The target is the HipA N-terminal subdomain 1 domain-containing protein from Actinomyces.

Target sequence: MRRRITVSKSGIALTQANGHSLEIPWKEHPRLIGVRQADAVIVLKNHLETRYPIGYLPLSMRQLERLLSTFSTDGRLRARLAGPEALSTVLAVLEPTEEELTDGSWTWSRRSR

Starting nanobody, numbered sequentially along the chain: EVQLVESGGGLVQPGGSLRLSCAASGFNFSDYSMHWVRQAPGKGLEWIGRINSFGNTFYAPSLKSLVTISRDNSKNTLYLQMNSLRAEDTATYYCVRPSFDLFLGDHQHWGQGTTVTVSS

The predicted pose of the binder on its target:
Amino acid sequence: MRRRITVSKSGIALTQANGHSLEIPWKEHPRLIGVRQADAVIVLKNHLETRYPIGYLPLSMRQLERLLSTFSTDGRLRARLAGPEALSTVLAVLEPTEEELTDGSWTWSRRSR
Amino acid sequence: EVQLVESGGGLVQPGGSLRLSCAASGFNFSDYSMHWVRQAPGKGLEWIGRINSFGNTFYAPSLKSLVTISRDNSKNTLYLQMNSLRAEDTATYYCVRPSFDLFLGDHQHWGQGTTVTVSS
């Protein structure tokens, strides 16, 4: 089983290769507040913190922050996750922003074969 | 398997124009932003611009007036039009899908490149 991220109308699931997963409904208003000891730290609306190891994430901390903030706050974009535009909607959130492309914070890296 | 294959490079005179193509396969091309990046001999990678899944473009400020990126989703093909070419545009040009790979994480997919030489 491979690690994966699942983004749906109802929430986000982060799944490890061994099948263990963290599932958070959007109604819990998850927010990334930082990194502690190689864990992403996510706070929920009831002030509980949850953690997920960075090494199991298939995305950067900036990408994770944008996913959480976007889909926890924008019901129109969440609704698109139930239809044929679901993949393109998620990918648009994960892509580098125009600011990132021009301010030097994005790194181009060509992998060797 | 994601594959990106650039073509259309070659020798061109200064002041000339050239159109590069990138044939994409192994993924739903219309869902992804696509980028052009170049590398001049002995230099680092230079981002040229991108076109998103809606067809909107954004270019490096220094190249904005010289290049146009377009896509034909029905042919899974990305294009780069270059005008007023100069010797400093001599480089290998790559198409890049810089987005997320569910299995490899924050992975950029690159083509093999096509070489443009601007010379008298």

Nothing here is measured in a lab: every structure and every effect is a computer prediction.

## Trial 1: Ser33, Phe58 and Gln108

The nanobody gets glycine in place of Ser33, leucine in place of Phe58 and glutamate in place of Gln108. Ser33 hydrogen-bonds to the target's Glu95, and Phe58 rests against target Glu98, Leu101 and Thr102. Gln108 lies against target Trp108 and hydrogen-bonds to the backbone on either side, at Thr107 and Ser109.

Together, the mutations are predicted to diminish binding, so the starting design remains the parent, the best design so far. No reliable binding arrangement emerges, leaving no contacts to show which change is responsible.

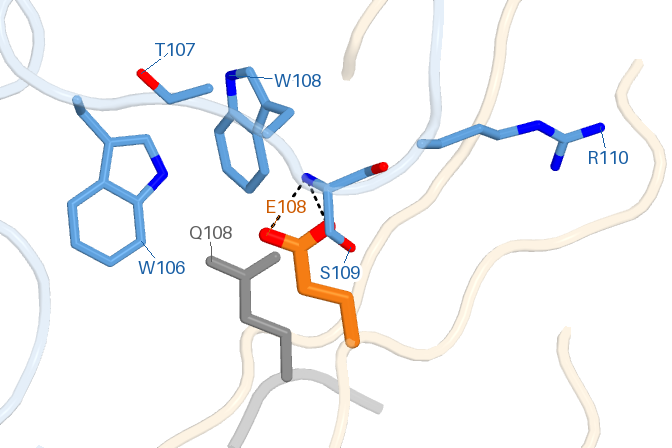
Glutamate (orange) in place of Gln108 (gray), with target residues Trp106 through Arg110 in blue. Each close-up shows one of several predicted models, with close polar atoms joined by dashes; only those that persist from model to model count as bonds in the text.

## Trial 2: Asn28, Phe103 and Asp106

This trial puts threonine in place of Asn28, serine in place of Phe103 and asparagine in place of Asp106. Asn28 has no consistent target partner. In the binder's CDR3 loop, Phe103 touches target Arg2 and Asp106 grazes target Pro58.

The variant is predicted to bind more tightly and becomes the parent. Neither Thr28 nor Ser103 holds a contact, but Asn106 hydrogen-bonds to target Gln63. Asparagine can donate hydrogen bonds as well as accept them, which may suit this spot, though the gain belongs to all three mutations jointly.

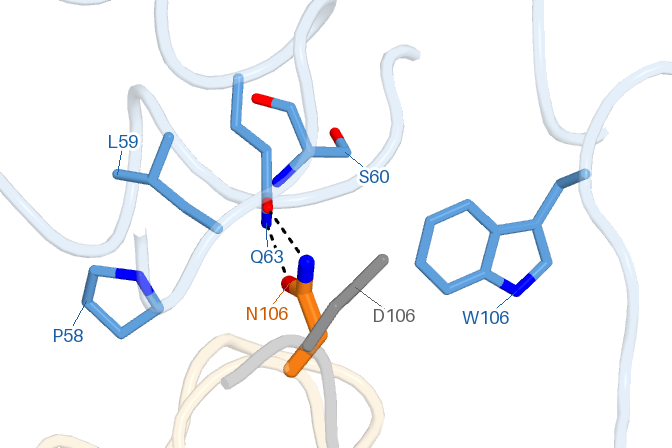
Asparagine in place of Asp106, with target Pro58, Leu59, Ser60 and Gln63.

## Trial 3: Phe58 and His107

Next come leucine in place of Phe58 and serine in place of His107. In the parent, Phe58 of CDR2 covers target Glu98 and Thr102, while His107 makes no lasting contact.

The pair is predicted to destabilize the complex and is dropped. Leu58 reaches only Glu98, and the binder's Arg50 loses its salt bridge to that same glutamate. In this parent, the aromatic ring may help support the neighboring charge pair.

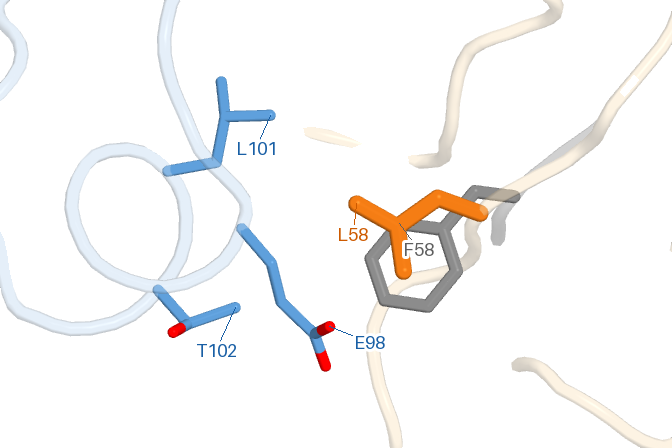
Leucine in place of Phe58, near target Glu98, Leu101 and Thr102.

## Trial 4: Phe58 and Gln108

Leucine in place of Phe58 now accompanies glutamate in place of Gln108. The phenylalanine touches target Glu98 and Thr102, and the glutamine bonds to the target backbone at Thr107 and Ser109.

This design is predicted to bind more weakly, and the parent stays. Its position on the target is uncertain. One possible cost is that glutamate lacks the amide hydrogens glutamine can offer a backbone carbonyl, but the leucine may contribute too.

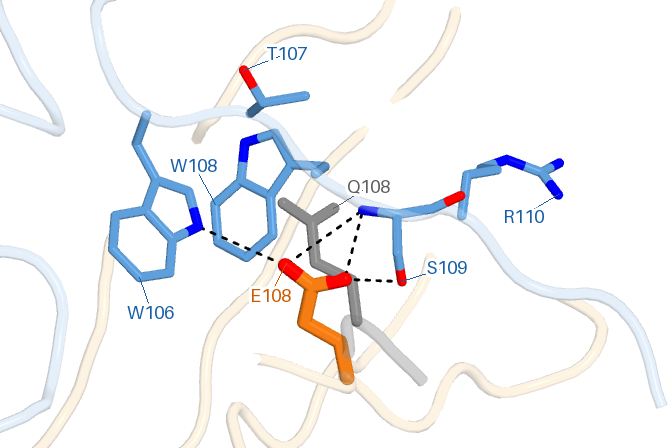
Glutamate in place of Gln108, beside target Thr107, Trp108 and Ser109.

## Trial 5: Asn106 and Gln108

CDR3 receives threonine in place of Asn106 and lysine in place of Gln108. Both original amides form hydrogen bonds, Asn106 with target Gln63 and Gln108 with the target backbone.

The combination is predicted to diminish binding sharply and is discarded. There is no trustworthy structure to inspect, but short, branched threonine and long, charged lysine could plausibly disrupt both polar attachments at once.

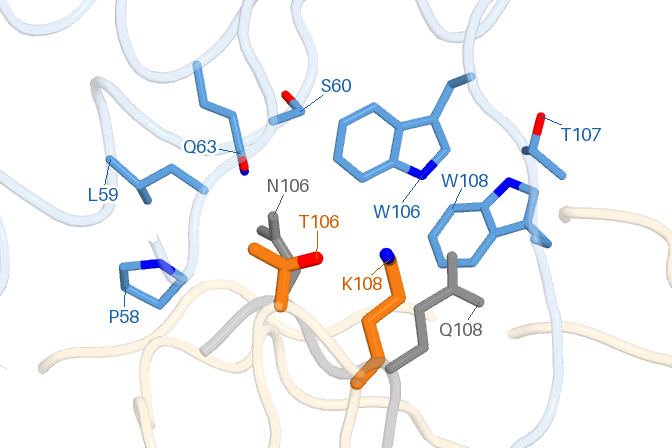
Lysine in place of Gln108 and threonine in place of Asn106, with target Gln63, Thr107 and Trp108.

## Trial 6: Ser33

The only mutation is glycine in place of Ser33, a CDR1 residue that hydrogen-bonds to target Glu95 through both its backbone and its side chain.

The change is predicted to boost binding and is carried forward. Gly33 keeps the backbone bond, so the hydroxyl appears dispensable. Losing a bond does not explain a gain, though glycine's small size and flexibility may let the loop settle more comfortably. The same mutation was part of trial 1, a reminder that a rejected group can contain a useful change.

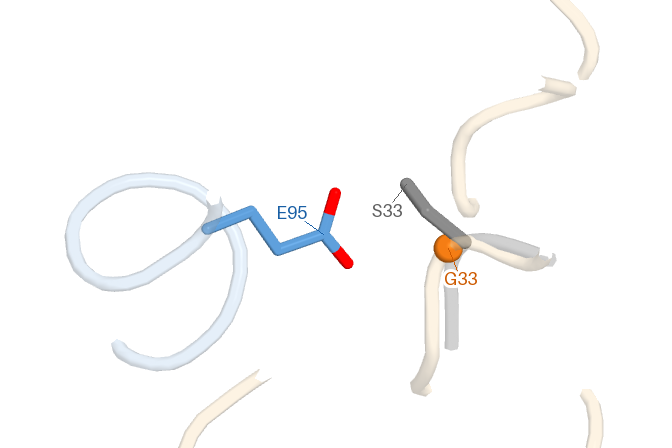
Glycine in place of Ser33, next to target Glu95.

## Trial 7: Asp31 and Phe100

Here the binder has isoleucine in place of Asp31 and tyrosine in place of Phe100. Asp31 touches target Ser88, and Phe100 sits against target Leu59 and Leu94.

The result is predicted to bind more weakly, so neither is kept. Ile31 extends its reach to target Leu87 and Leu91, and Tyr100 retains the old ring's partners, but binder Asn106 loses its bond to target Gln63. The added hydroxyl may disturb this largely nonpolar area, although the two mutations cannot be separated.

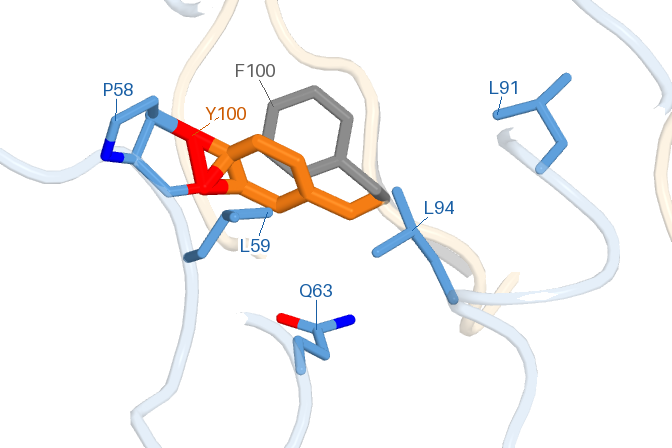
Tyrosine in place of Phe100, among target Leu59, Gln63, Leu91 and Leu94.

## Trial 8: Asp31 and Pro98

This variant carries valine in place of Asp31 and leucine in place of Pro98. Asp31 meets target Ser88, while Pro98, in CDR3, only brushes target Pro96 and Trp106.

The mutations are predicted to stabilize the complex, and both enter the parent. Val31 contacts Leu87, Ser88 and Leu91 on a target helix, and Leu98 nestles against target Pro96, Trp106 and Trp108. Target Glu95 trades its hydrogen bond with binder Gly33 for one with His35. Fuller burial of hydrophobic surface, at either site or both, is a likely reason.

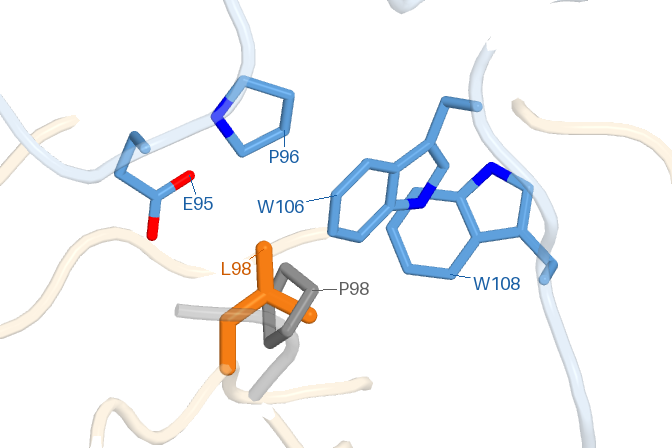
Leucine in place of Pro98, with target Glu95, Pro96, Trp106 and Trp108.

## Trial 9: His35 and Ser103

The mutations are lysine in place of His35 and valine in place of Ser103. His35 bonds to target Glu95 and leans on target Leu101 and Trp108. Ser103 by now makes a backbone hydrogen bond to target Arg3.

This design is predicted to bind far more weakly and is set aside. It cannot be placed reliably on the target. Lysine might seem a natural partner for glutamate, but burying its charge beside leucine and tryptophan could be costly. Valine could also alter the shape of CDR3.

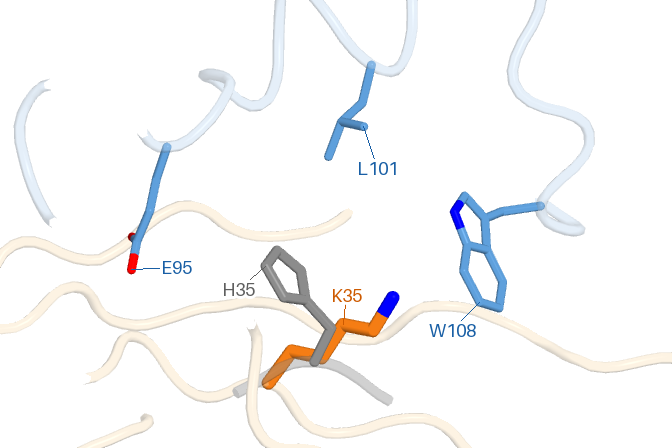
Lysine in place of His35, near target Glu95, Leu101 and Trp108.

## Trial 10: Asn56

CDR2 gets serine in place of Asn56, which has no regular contact with the target.

Predicted binding is essentially unchanged, and the parent stays. Ser56 finds no partner either, so the exchange of small polar side chains probably happens outside the interface.

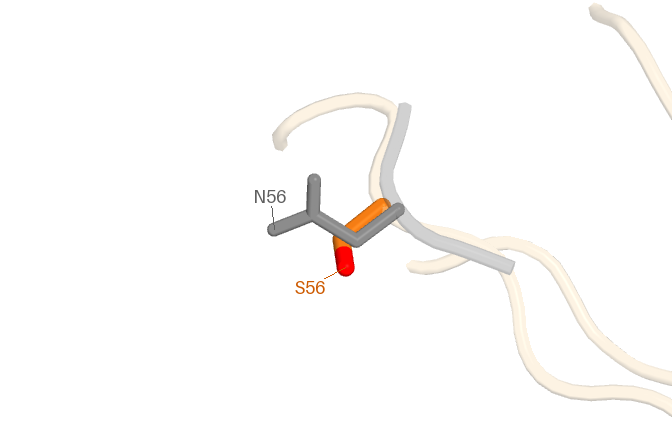
Serine in place of Asn56, with no target residue close enough to show.

## Trial 11: Ser53 and Asn56

Serine in place of Asn56 returns, along with alanine in place of Ser53. Asn56 is clear of the target, and Ser53 just skims target Ser88.

The variant is predicted to bind about as well as the parent and is not adopted. Ala53 makes the same glancing contact and Ser56 makes none, suggesting that the hydroxyl at position 53 contributes little.

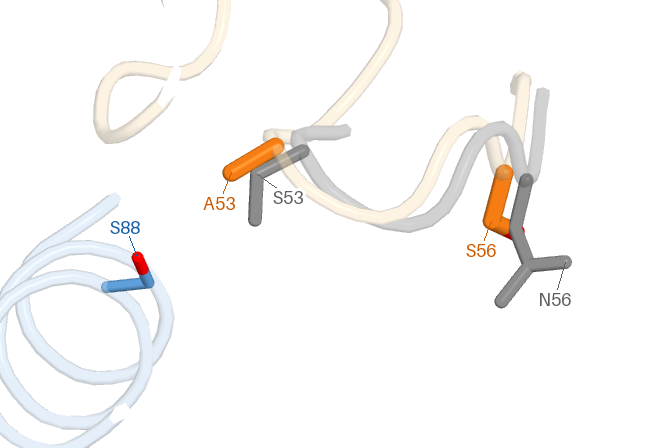
Alanine in place of Ser53 and serine in place of Asn56, with target Ser88.

## Trial 12: Tyr32 and Leu102

This trial puts valine in place of Tyr32 and glutamine in place of Leu102. Tyr32 rests on target Leu91. Leu102 touches target Ile5 and Pro58, and its backbone bonds to target Arg3.

The complex is predicted to be about equally stable, and the parent is retained. Val32 hardly reaches Leu91, while Gln102 lies along Arg4 and Ile5 of a target strand and pairs with the Ile5 backbone. A loss at one site may offset a gain at the other, or both may matter little.

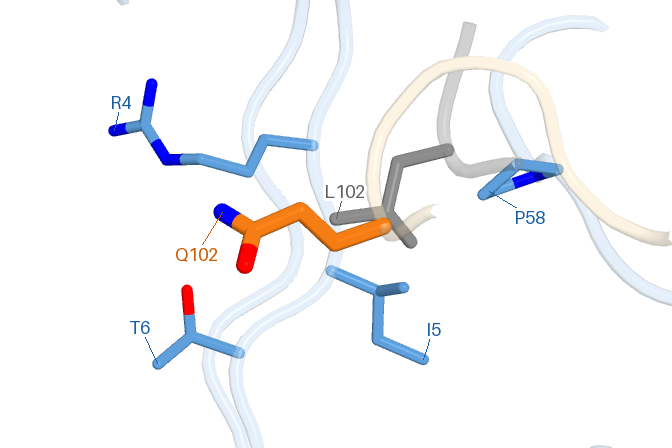
Glutamine in place of Leu102, alongside target Arg4, Ile5, Thr6 and Pro58.

## Trial 13: Phe58

Leucine in place of Phe58 is now tested alone. The parent's ring contacts target Glu98 and Thr102.

The mutation is predicted to leave binding about the same, and the parent stands. Leu58 keeps only the Glu98 contact, but unlike in trial 3, no salt bridge is lost along the way. The ring's extra reach seems unnecessary in this parent.

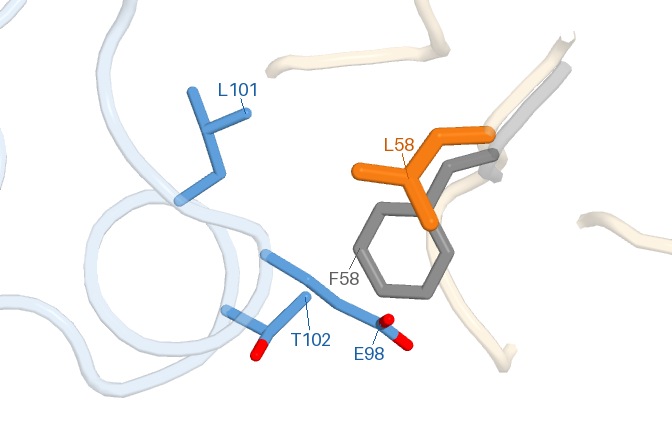
Leucine in place of Phe58, facing target Glu98, Leu101 and Thr102.

## Trial 14: His35, Leu98 and Phe100

The binder takes phenylalanine in place of His35, isoleucine in place of Leu98 and valine in place of Phe100. His35 bonds to target Glu95, Leu98 fits against target Pro96, Trp106 and Trp108, and Phe100 spans target Leu91, Leu94 and Glu95.

The set is predicted to destabilize the complex and is dropped. Ile98 keeps the same partners, but Val100 reaches only Leu94. Phe35 adds contact with Pro96 yet cannot hydrogen-bond to Glu95, which returns to the backbone of binder Gly33. Reduced coverage at position 100 and the missing histidine bond are both plausible costs.

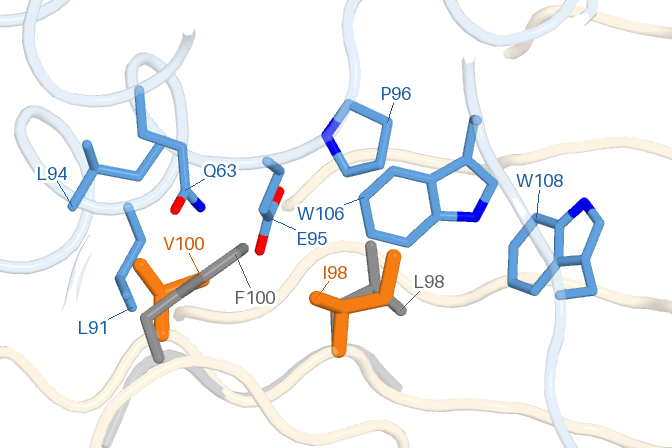
Isoleucine in place of Leu98 and valine in place of Phe100, with target Leu91, Leu94, Pro96, Trp106 and Trp108.

## Trial 15: Ser53, Phe58 and His107

This trial combines alanine in place of Ser53, leucine in place of Phe58 and serine in place of His107. Ser53 grazes target Ser88, Phe58 touches target Glu98 and Thr102, and His107 has no steady partner.

The trio is predicted to boost binding and becomes the parent. The new side chains do not explain why: none gains a contact, and Leu58 gives up Thr102. Elsewhere, binder Trp47 picks up target Thr102, binder Leu102 pairs backbones with target Ile5, and binder Ser103 meets target Arg4. The benefit may therefore come from a subtle repositioning. Two of these mutations were unfavorable together in trial 3, so their effect appears to depend on the surrounding sequence.

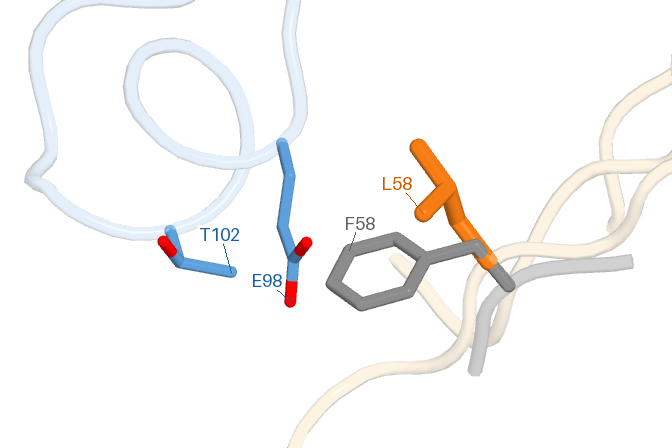
Leucine in place of Phe58, with target Glu98 and Thr102.

## Trial 16: Ser103 and Gln108

CDR3 gets threonine in place of Ser103 and glutamate in place of Gln108. Ser103 bonds to target Arg3 through both backbone and side chain and touches Arg4. Gln108 bonds to the target backbone at Thr107 and Ser109.

The variant is predicted to bind more weakly and is not kept. Thr103 loses the Arg3 bonds, and Glu108 bonds to Ser109 but no longer to Thr107. Binder His35 and Val96 also slip off target Trp108, and binder Trp110 loses its bond to Ser109. These losses probably outweigh a new contact between binder Phe54 and target Ala92.

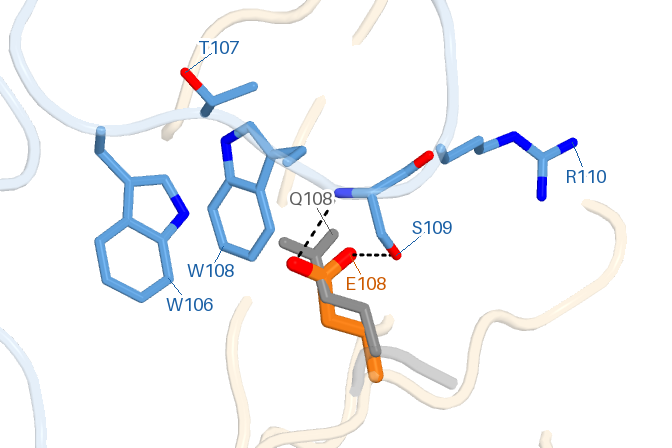
Glutamate in place of Gln108, along target residues Trp106 through Arg110.

## Trial 17: Leu98

The single mutation is methionine in place of Leu98, which sits against target Pro96, Trp106 and Trp108.

It is predicted to diminish binding, so leucine stays. Met98 keeps those partners and adds target Glu95. However, binder Phe100 shifts from target Leu91 and Glu95 toward Pro58 and Leu59, and binder Leu102 loses its backbone bond to target Ile5. The longer side chain seems to gain its contact at the expense of the rest of the loop.

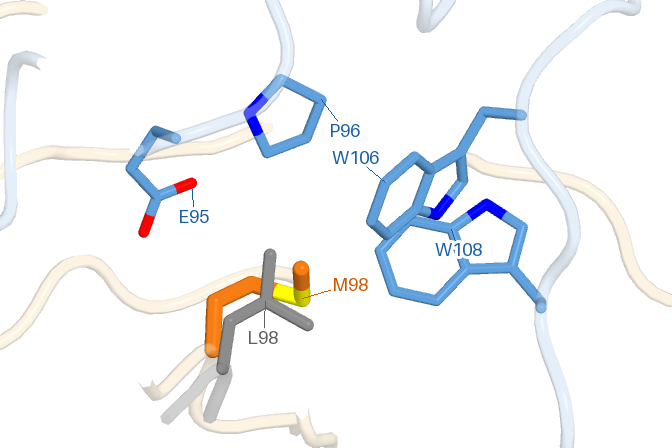
Methionine in place of Leu98, among target Glu95, Pro96, Trp106 and Trp108.

## What this target wants

The best design comes from trial 15 and is predicted to bind far more tightly than the starting nanobody, with a confidently modelled interface. Its new residues are Thr28, Val31, Gly33, Ala53, Leu58, Leu98, Ser103, Asn106 and Ser107.

Final sequence: EVQLVESGGGLVQPGGSLRLSCAASGFTFSVYGMHWVRQAPGKGLEWIGRINAFGNTLYAPSLKSLVTISRDNSKNTLYLQMNSLRAEDTATYYCVRLSFDLSLGNSQHWGQGTTVTVSS

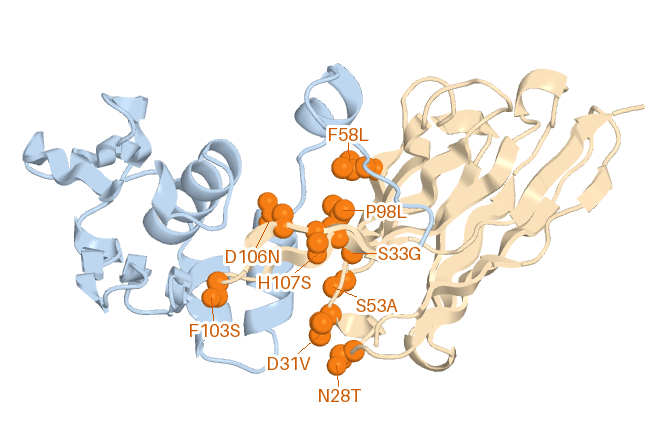
The whole final complex, with the target in pale blue, the binder in pale orange and side chains that differ from the start as orange spheres.

The predictions favor a hydrophobic cradle for the target's Trp108, built from binder Val37, Leu45, Trp47, Val96 and Trp110, none of which was varied, together with leucine at position 98. Against the target helix running from Leu87 to Leu94, the favored design presents valine at binder position 31 and aromatic rings at 32, 54 and 100.

Around that core, the predictions favor neutral hydrogen-bonding side chains: His35 for target Glu95, Ser103 for target Arg3, Asn106 for target Gln63, and Gln108 for the target backbone at Thr107 and Ser109. Binder position 102 adds backbone pairing with target Ile5, and glycine is preferred to serine at 33. Positions 53 and 56 look tolerant, while the choice at 58 depends on context.

The binder changes to avoid are methionine at 98 and, on the less direct evidence of combined mutations, a charge of either sign at 108, lysine or phenylalanine at 35, tyrosine or valine at 100, valine or threonine at 103, and threonine at 106. An extra contact does not reliably improve predicted binding when it comes at the cost of hydrogen bonds elsewhere in CDR3.